# Designing a minibinder for a Marinobacter TfoX N-terminal domain-containing protein

Target sequence: MFGLVADDVLYLKVDGESVDRFIDLGLEPFEYEKNGAKIKMSYYMAPESIFEDFEQAKEWAALAFDAALRARKSAAIATAKKKKDLHGSTL

Starting binder: QNKSDILAKAFSIDDDDDGIYSALVLPMKGGDYVFIFFVKKKDPKLYNKARNEALKLAKKLGAKRAELIFIVVDEDQ

Predicted structure:
Amino acid sequence: MFGLVADDVLYLKVDGESVDRFIDLGLEPFEYEKNGAKIKMSYYMAPESIFEDFEQAKEWAALAFDAALRARKSAAIATAKKKKDLHGSTL
Amino acid sequence: QNKSDILAKAFSIDDDDDGIYSALVLPMKGGDYVFIFFVKKKDPKLYNKARNEALKLAKKLGAKRAELIFIVVDEDQ
Repeated sequence: MFGLVADDVLYLKVDGESVDRFIDLGLEPFEYEKNGAKIKMSYYMAPESIFEDFEQAKEWAALAFDAALRARKSAAIATAKKKKDLHGSTL
Repeated sequence: QNKSDILAKAFSIDDDDDGIYSALVLPMKGGDYVFIFFVKKKDPKLYNKARNEALKLAKKLGAKRAELIFIVVDEDQ
């Protein structure tokens, strides 16, 4: 998943490589409540330019998709490390 | 209709799709719609299928014009 819509606001997936671009534009993170607690997800508001310019739409969508793809790869690596740690370390 | 419902439908990522990772539908200023497809490889059959689905949805949305963008994604690099 690389994007979501909540209350008619488009949010895009981010990670450590991309999040500063969103912060620098003053875009805010997506938060929702579960059991009375606020939970932050790795999603930030899309800039308004995504709806105004075809090239901006392409660039921001690609940025979000790449963050989602990196997150999937990181999850797969963490699973492999967890199994490796259970059987003992290697270098 | 509800803009958020349309966008939500477009944001699914599925590894087992017909060579499409995901699609995004954006309502642009002025009544145009942009359809962005993230695909595993260039495939004329896939592109034609995606174009036909995009045009059906654009008509349903009342789009003035539909712009299609295909982004080829290389997971191995």

All structures and binding outcomes here are computed predictions, and none comes from an experiment.

## Trial 1

The starting binder is the first parent sequence, meaning the best design so far. What happens when its loop residue Asp76 changes to Asn?

Predicted affinity stays about the same, so the parent sequence stands. Asp76 has no steady target contact and Asn only grazes target Lys73, suggesting that this charge matters little.

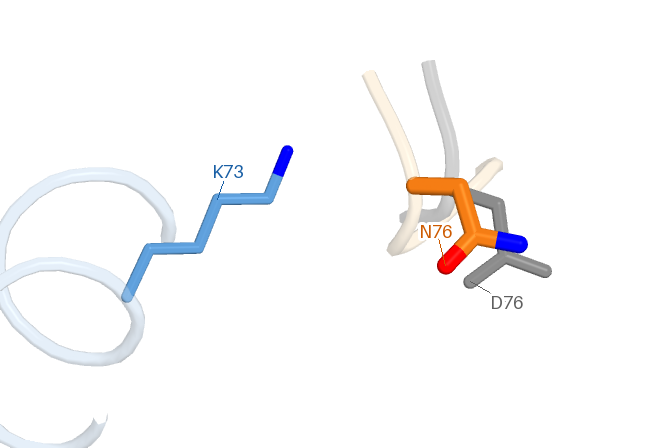
Asp76 to Asn near target Lys73, with the old side chain gray, the new one orange and target residues blue. Dashes in these pictures mark polar contacts in a single prediction; the text goes by what most predictions agree on, which may be fewer bonds.

## Trial 2

What does Phe38 to His do in the binder's third strand?

It is expected to hurt and is dropped. Phe rests against target Phe2, Ala61, Ala62 and Phe65, whereas His loses the alanines. A polar ring probably suits this hydrophobic surface poorly.

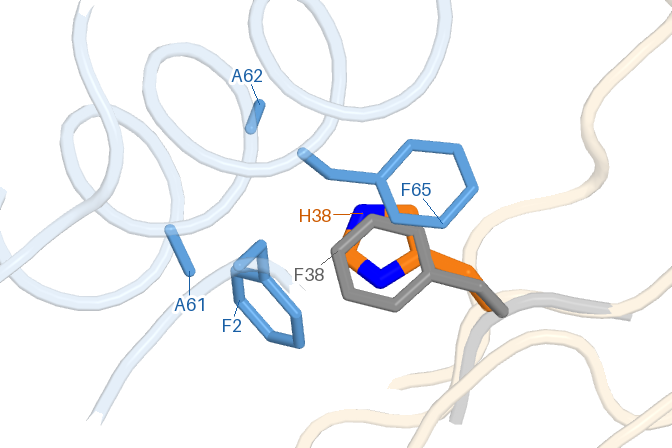
Phe38 to His, with the old binder laid onto the new pose, beside target Phe2, Ala61, Ala62 and Phe65.

## Trial 3

How does Met28 to Tyr fare in the binder's second strand?

The score is essentially level, and Met stays. Met lies along target Phe51 through Phe54. Tyr adds packing on Ile50 and hydrogen bonds to the backbone of Ile50 and Asp53. These gains may be offset elsewhere: binder Lys29 loses its backbone hydrogen bond with target Phe51, and binder Leu26 and Asp32 lose packing.

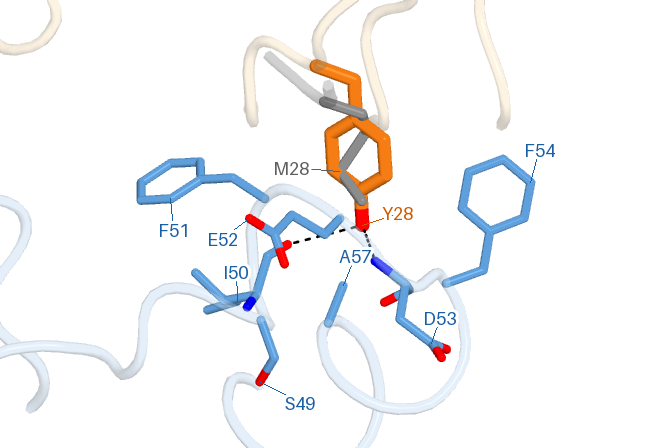
Met28 to Tyr beside target Ser49 through Phe54 and Ala57.

## Trial 4

What follows from Ala10 to Glu in the binder's first strand?

This replacement is expected to enhance affinity and enters the parent sequence. Neither side chain touches the target steadily in these models. Binder Lys3 gains packing on target Phe51, but the contacts offer no direct explanation.

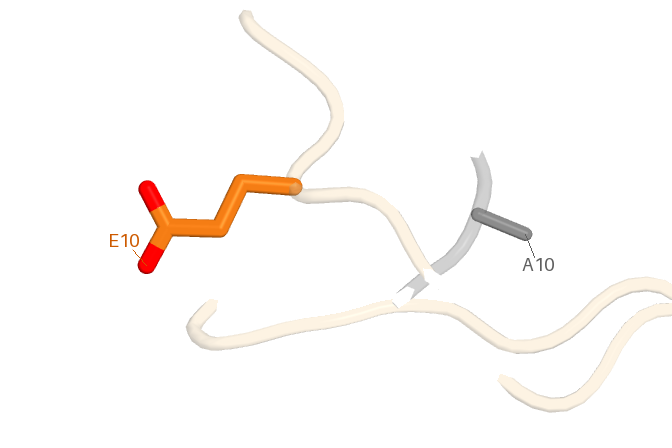
Ala10 to Glu, with the old binder laid onto the new pose and no target residue close enough to draw.

## Trial 5

How does the binder respond to Ser4 to Arg, in a loop, together with Leu24 to Asn, in the second strand?

The pair is inferior by the score and is discarded. Ser4 brushes target Asp8, while Arg meets Val5. Asn24 still touches target Phe2, though with a polar group. Binder Lys3 loses its salt bridge to target Glu48 and its packing on Phe51, and binder Ile6 leaves Val5. Either replacement could be responsible.

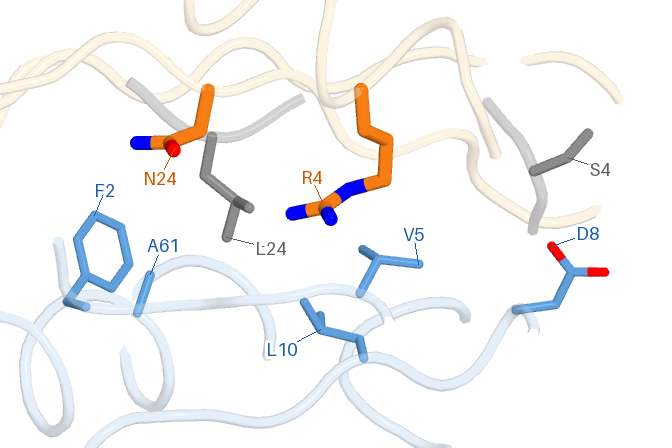
Ser4 to Arg and Leu24 to Asn near target Phe2, Val5, Asp8, Leu10 and Ala61.

## Trial 6

What is the effect of Met28 to Leu in the binder?

Affinity is expected to fall, so Met remains. In this parent sequence Met spans target Ile50 through Phe54. Leu misses Ile50 and Glu52, and binder Ile36 loses target Ala61. Since Tyr is tolerated, reach seems to matter here.

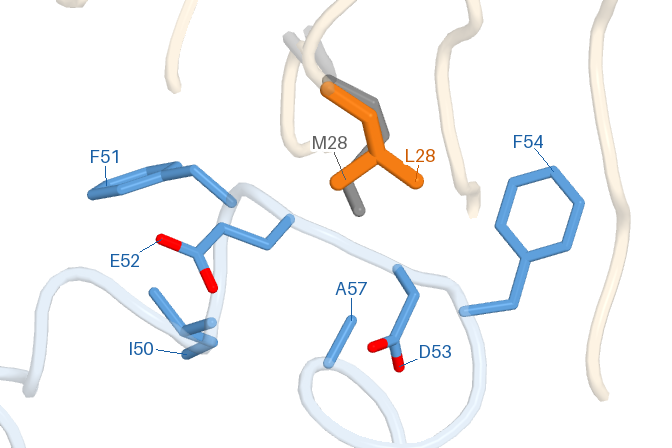
Met28 to Leu beside target Ile50 through Phe54 and Ala57.

## Trial 7

What comes of combining Gln1 to Ser, at the binder's tip, with Val34 to Ala, in its third strand?

Together they are expected to help, and both are carried forward. Position 1 has no steady contact either way, and Ala34 sits against target Phe54 as Val does. The smaller side chain might accommodate that ring better, but neither replacement is tested alone.

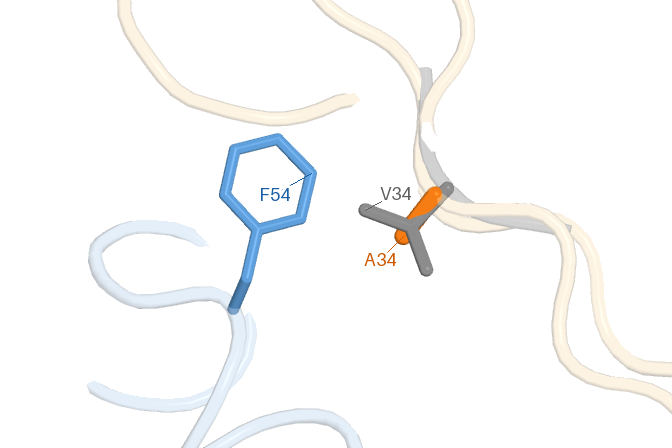
Val34 to Ala beside target Phe54.

## Trial 8

How does reversing a charge, Asp32 to Lys, play out in the binder's third strand?

It is expected to reduce affinity and is not kept. Lys rests on target Phe54, which Asp only skims. Binder Lys29 gains a salt bridge to target Glu52, and binder Met28 reaches Ala57. However, binder Lys3 loses target Glu48 and Phe51, and binder Ser22 loses Phe2. Those losses may outweigh the gains.

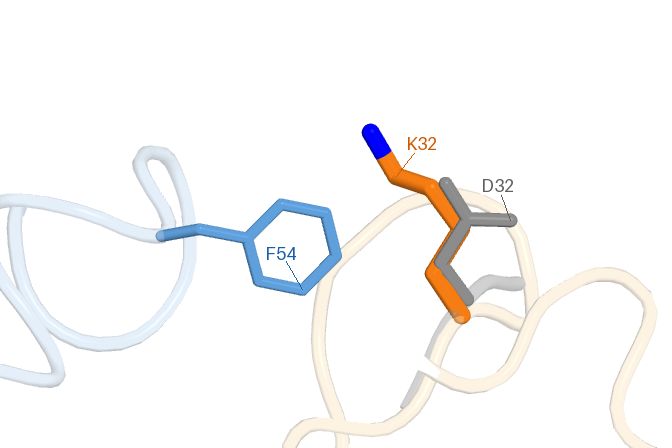
Asp32 to Lys beside target Phe54.

## Trial 9

What does Phe38 to Leu do to the binder?

Leu is superior by the score and joins the parent sequence. It gives up target Phe2, Ala61 and Ala62, keeps Phe65 and reaches Leu69. Binder Tyr21 and Val73 leave Phe65, while binder Ala8, Leu24 and Ile36 gain target Phe2, Leu10 and Phe65, respectively. A smaller side chain that stays nonpolar, unlike His, may let its neighbors settle closer.

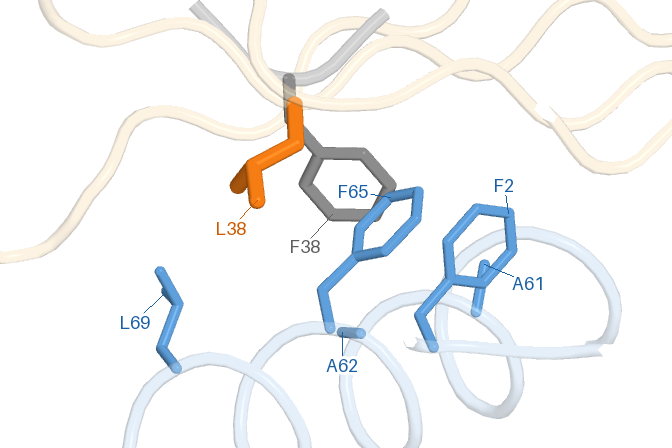
Phe38 to Leu among target Phe2, Ala61, Ala62, Phe65 and Leu69.

## Trial 10

What happens with Leu7 to Ile, in the binder's first strand, plus Ile13 to Lys, in a loop?

Little change in affinity is predicted, and neither is adopted. Position 7 makes no steady target contact in either form. Lys13 loses the packing of Ile against target Arg72, so that contact appears dispensable in this combination.

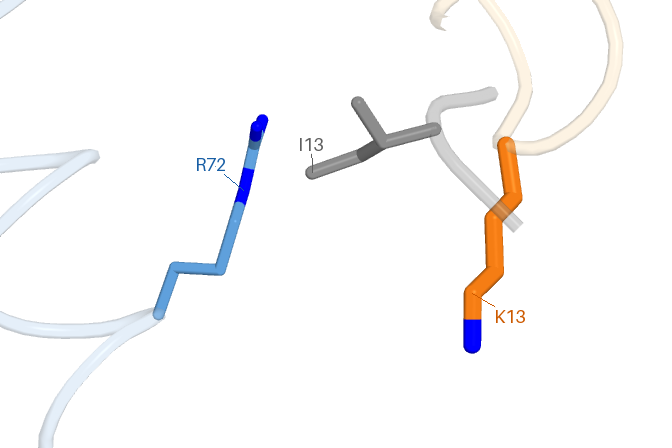
Ile13 to Lys near target Arg72.

## Trial 11

How does Ser22 to Gly affect the binder's second strand?

The replacement is expected to hurt, and Ser is retained. Ser nestles against target Phe2 and Phe65, while Gly hardly reaches Phe2. Binder Ala8 gains target Gly3, but binder Glu10, which engages the target in this parent sequence, loses packing on Met1 and a hydrogen bond to the Phe2 backbone. Gly may leave a gap and loosen the strand.

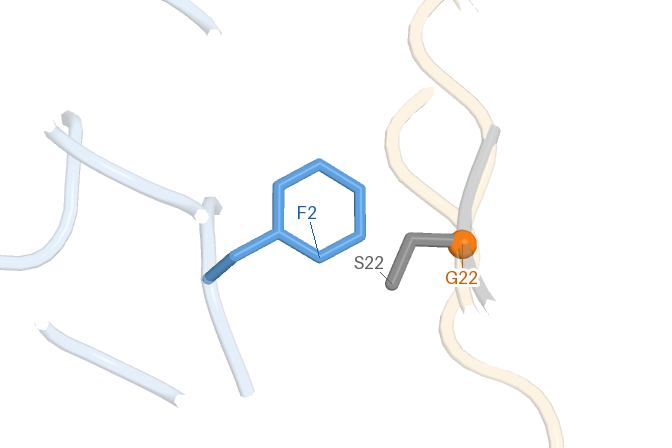
Ser22 to Gly, with the old binder laid onto the new pose, near target Phe2.

## Trial 12

What about Tyr21 to Leu, next door in the same strand?

The prediction hardly moves, so Tyr stays. It only grazes target Leu69 and Arg72, and Leu has no steady contact. Binder Asp32 also slips off target Phe54. The ring seems to contribute little here.

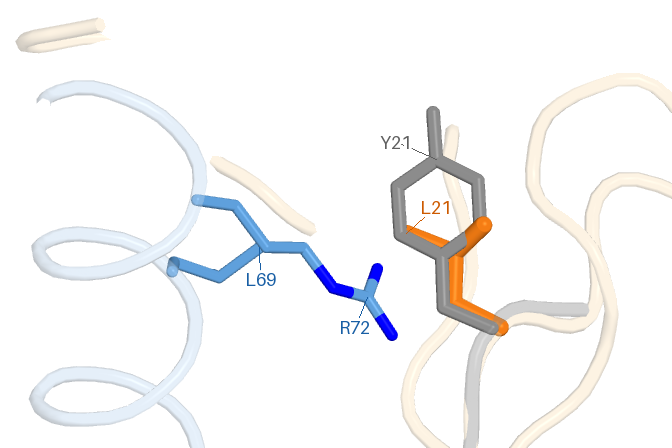
Tyr21 to Leu near target Leu69 and Arg72.

## Trial 13

What results from shortening the binder's side chain with Glu10 to Asp?

The two score about equally, and Glu is kept. Glu lies against target Met1 and Phe2, hydrogen bonds to their backbone and forms a salt bridge with Arg72. Asp preserves the packing and the Phe2 hydrogen bond, suggesting that the salt bridge and the bond to Met1 are optional.

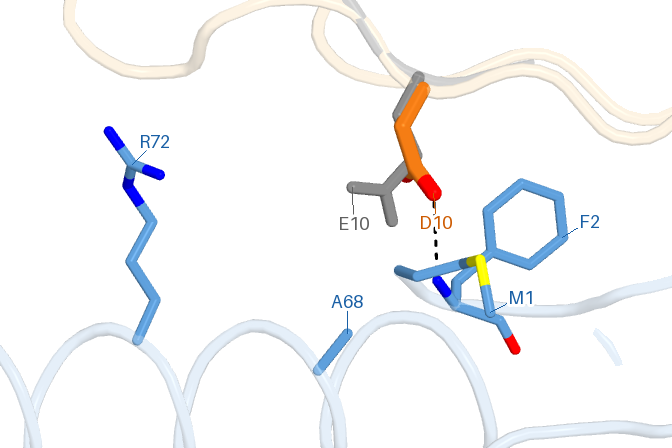
Glu10 to Asp among target Met1, Phe2, Ala68 and Arg72.

## Trial 14

How does the binder fare with Tyr21 to Leu and Leu38 to Phe together?

Lower affinity is expected, and the parent sequence is unchanged. The pose shifts. Phe38 regains target Phe2, Ala61 and Ala62 but leaves Leu69, and binder Leu21 and Val73 meet Phe65. Binder Ala8 moves from target Phe2 to Gly3, and binder Glu10 loses its hold on Phe2. Because Tyr21 to Leu alone is neutral, Phe38 is the likelier cause, consistent with trial 9.

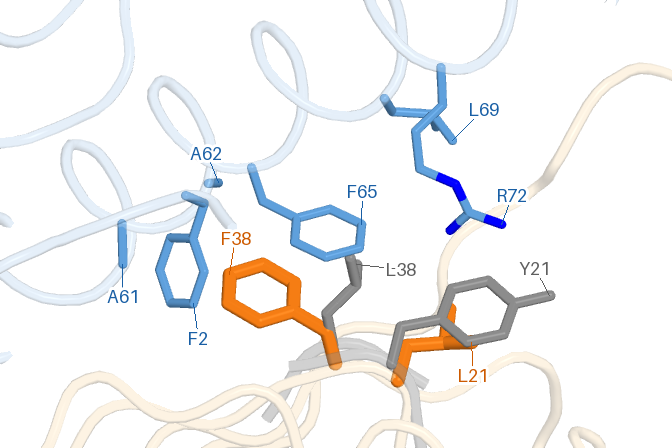
Tyr21 to Leu and Leu38 to Phe among target Phe2, Ala61, Ala62, Phe65, Leu69 and Arg72.

## Trial 15

What does Leu26 to Lys do in the binder's second strand?

It is expected to reduce affinity sharply and is rejected. Leu sits against target Ile50 and Phe51, while the variant cannot be placed reliably on the target. Burying a charge against these hydrophobic residues is probably costly.

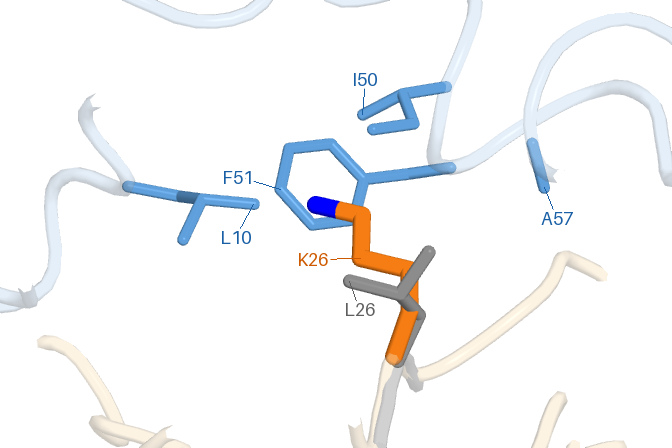
Leu26 to Lys, with the variant laid onto the earlier pose, near target Leu10, Ile50, Phe51 and Ala57.

## Trial 16

What if Leu26 to Lys comes with Glu67 to Ile, in the binder's fourth strand?

This pair is far inferior by the score and is set aside. Glu67 touches target Phe54, a plausible partner for Ile, but again no dependable pose emerges. Lys26 alone suffices for such a drop, so the effect of Ile67 remains unknown.

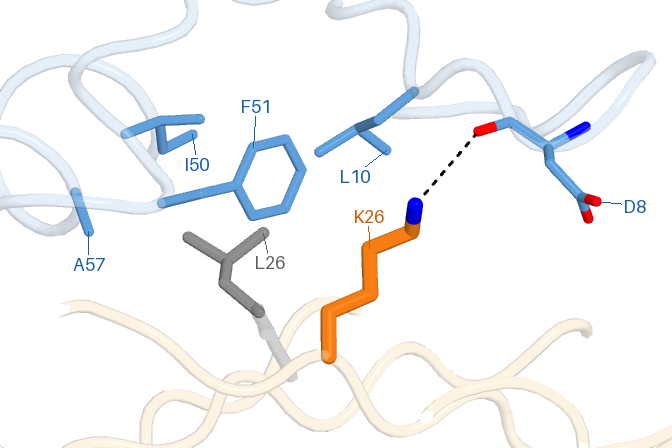
Leu26 to Lys near target Asp8, Leu10, Ile50, Phe51 and Ala57.

## Trial 17

What is the consequence of Glu10 to Ser in the binder?

It is expected to hurt greatly, so Glu stays. Ser touches target Phe2 but loses Met1, the backbone hydrogen bonds and the Arg72 salt bridge. Binder Leu24 also leaves target Leu10. With Asp tolerated and both Ala and Ser inferior, a carboxylate near the start of the target chain seems important.

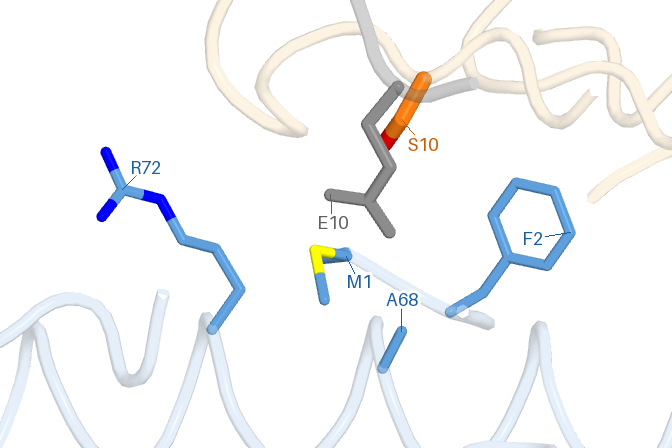
Glu10 to Ser among target Met1, Phe2, Ala68 and Arg72.

## The final design

The best design comes from trial 9 and carries Gln1 to Ser, Ala10 to Glu, Val34 to Ala and Phe38 to Leu. It scores far above the starting binder, and its interface is predicted with confidence.

Final sequence: SNKSDILAKEFSIDDDDDGIYSALVLPMKGGDYAFIFLVKKKDPKLYNKARNEALKLAKKLGAKRAELIFIVVDEDQ

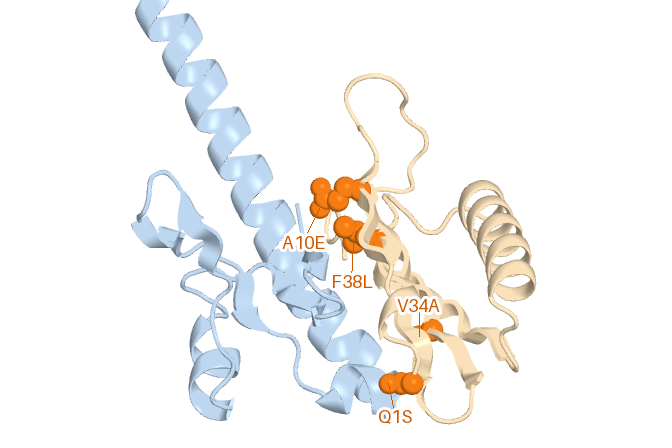
The final complex, with the target pale blue, the binder pale orange and side chains that differ from the start as orange spheres.

## What this target wants from a binder

The predictions favor strands that cover the target's hydrophobic face. Binder Leu26 meets target Ile50 and Phe51, a far-reaching Met or Tyr at 28 spans Ile50 through Phe54, and Leu38 meets Phe65 and Leu69. Small side chains serve at binder position 22, against target Phe2 and Phe65, and at 34, against Phe54, although Ala34 is tested only alongside Ser1. Binder Leu24, Ile36 and Ile71 extend the nonpolar surface.

Among polar features, the predictions favor Glu or Asp at binder position 10, hydrogen bonding to the target's N-terminal backbone. The best design also retains a salt bridge from binder Lys3 to target Glu48 and a backbone hydrogen bond from binder Lys29 to target Phe51.

On the binder, the predictions argue most strongly against Lys26 and Ser10, and also against Gly22, Leu28, Lys32, His or Phe at 38, and Arg4 combined with Asn24.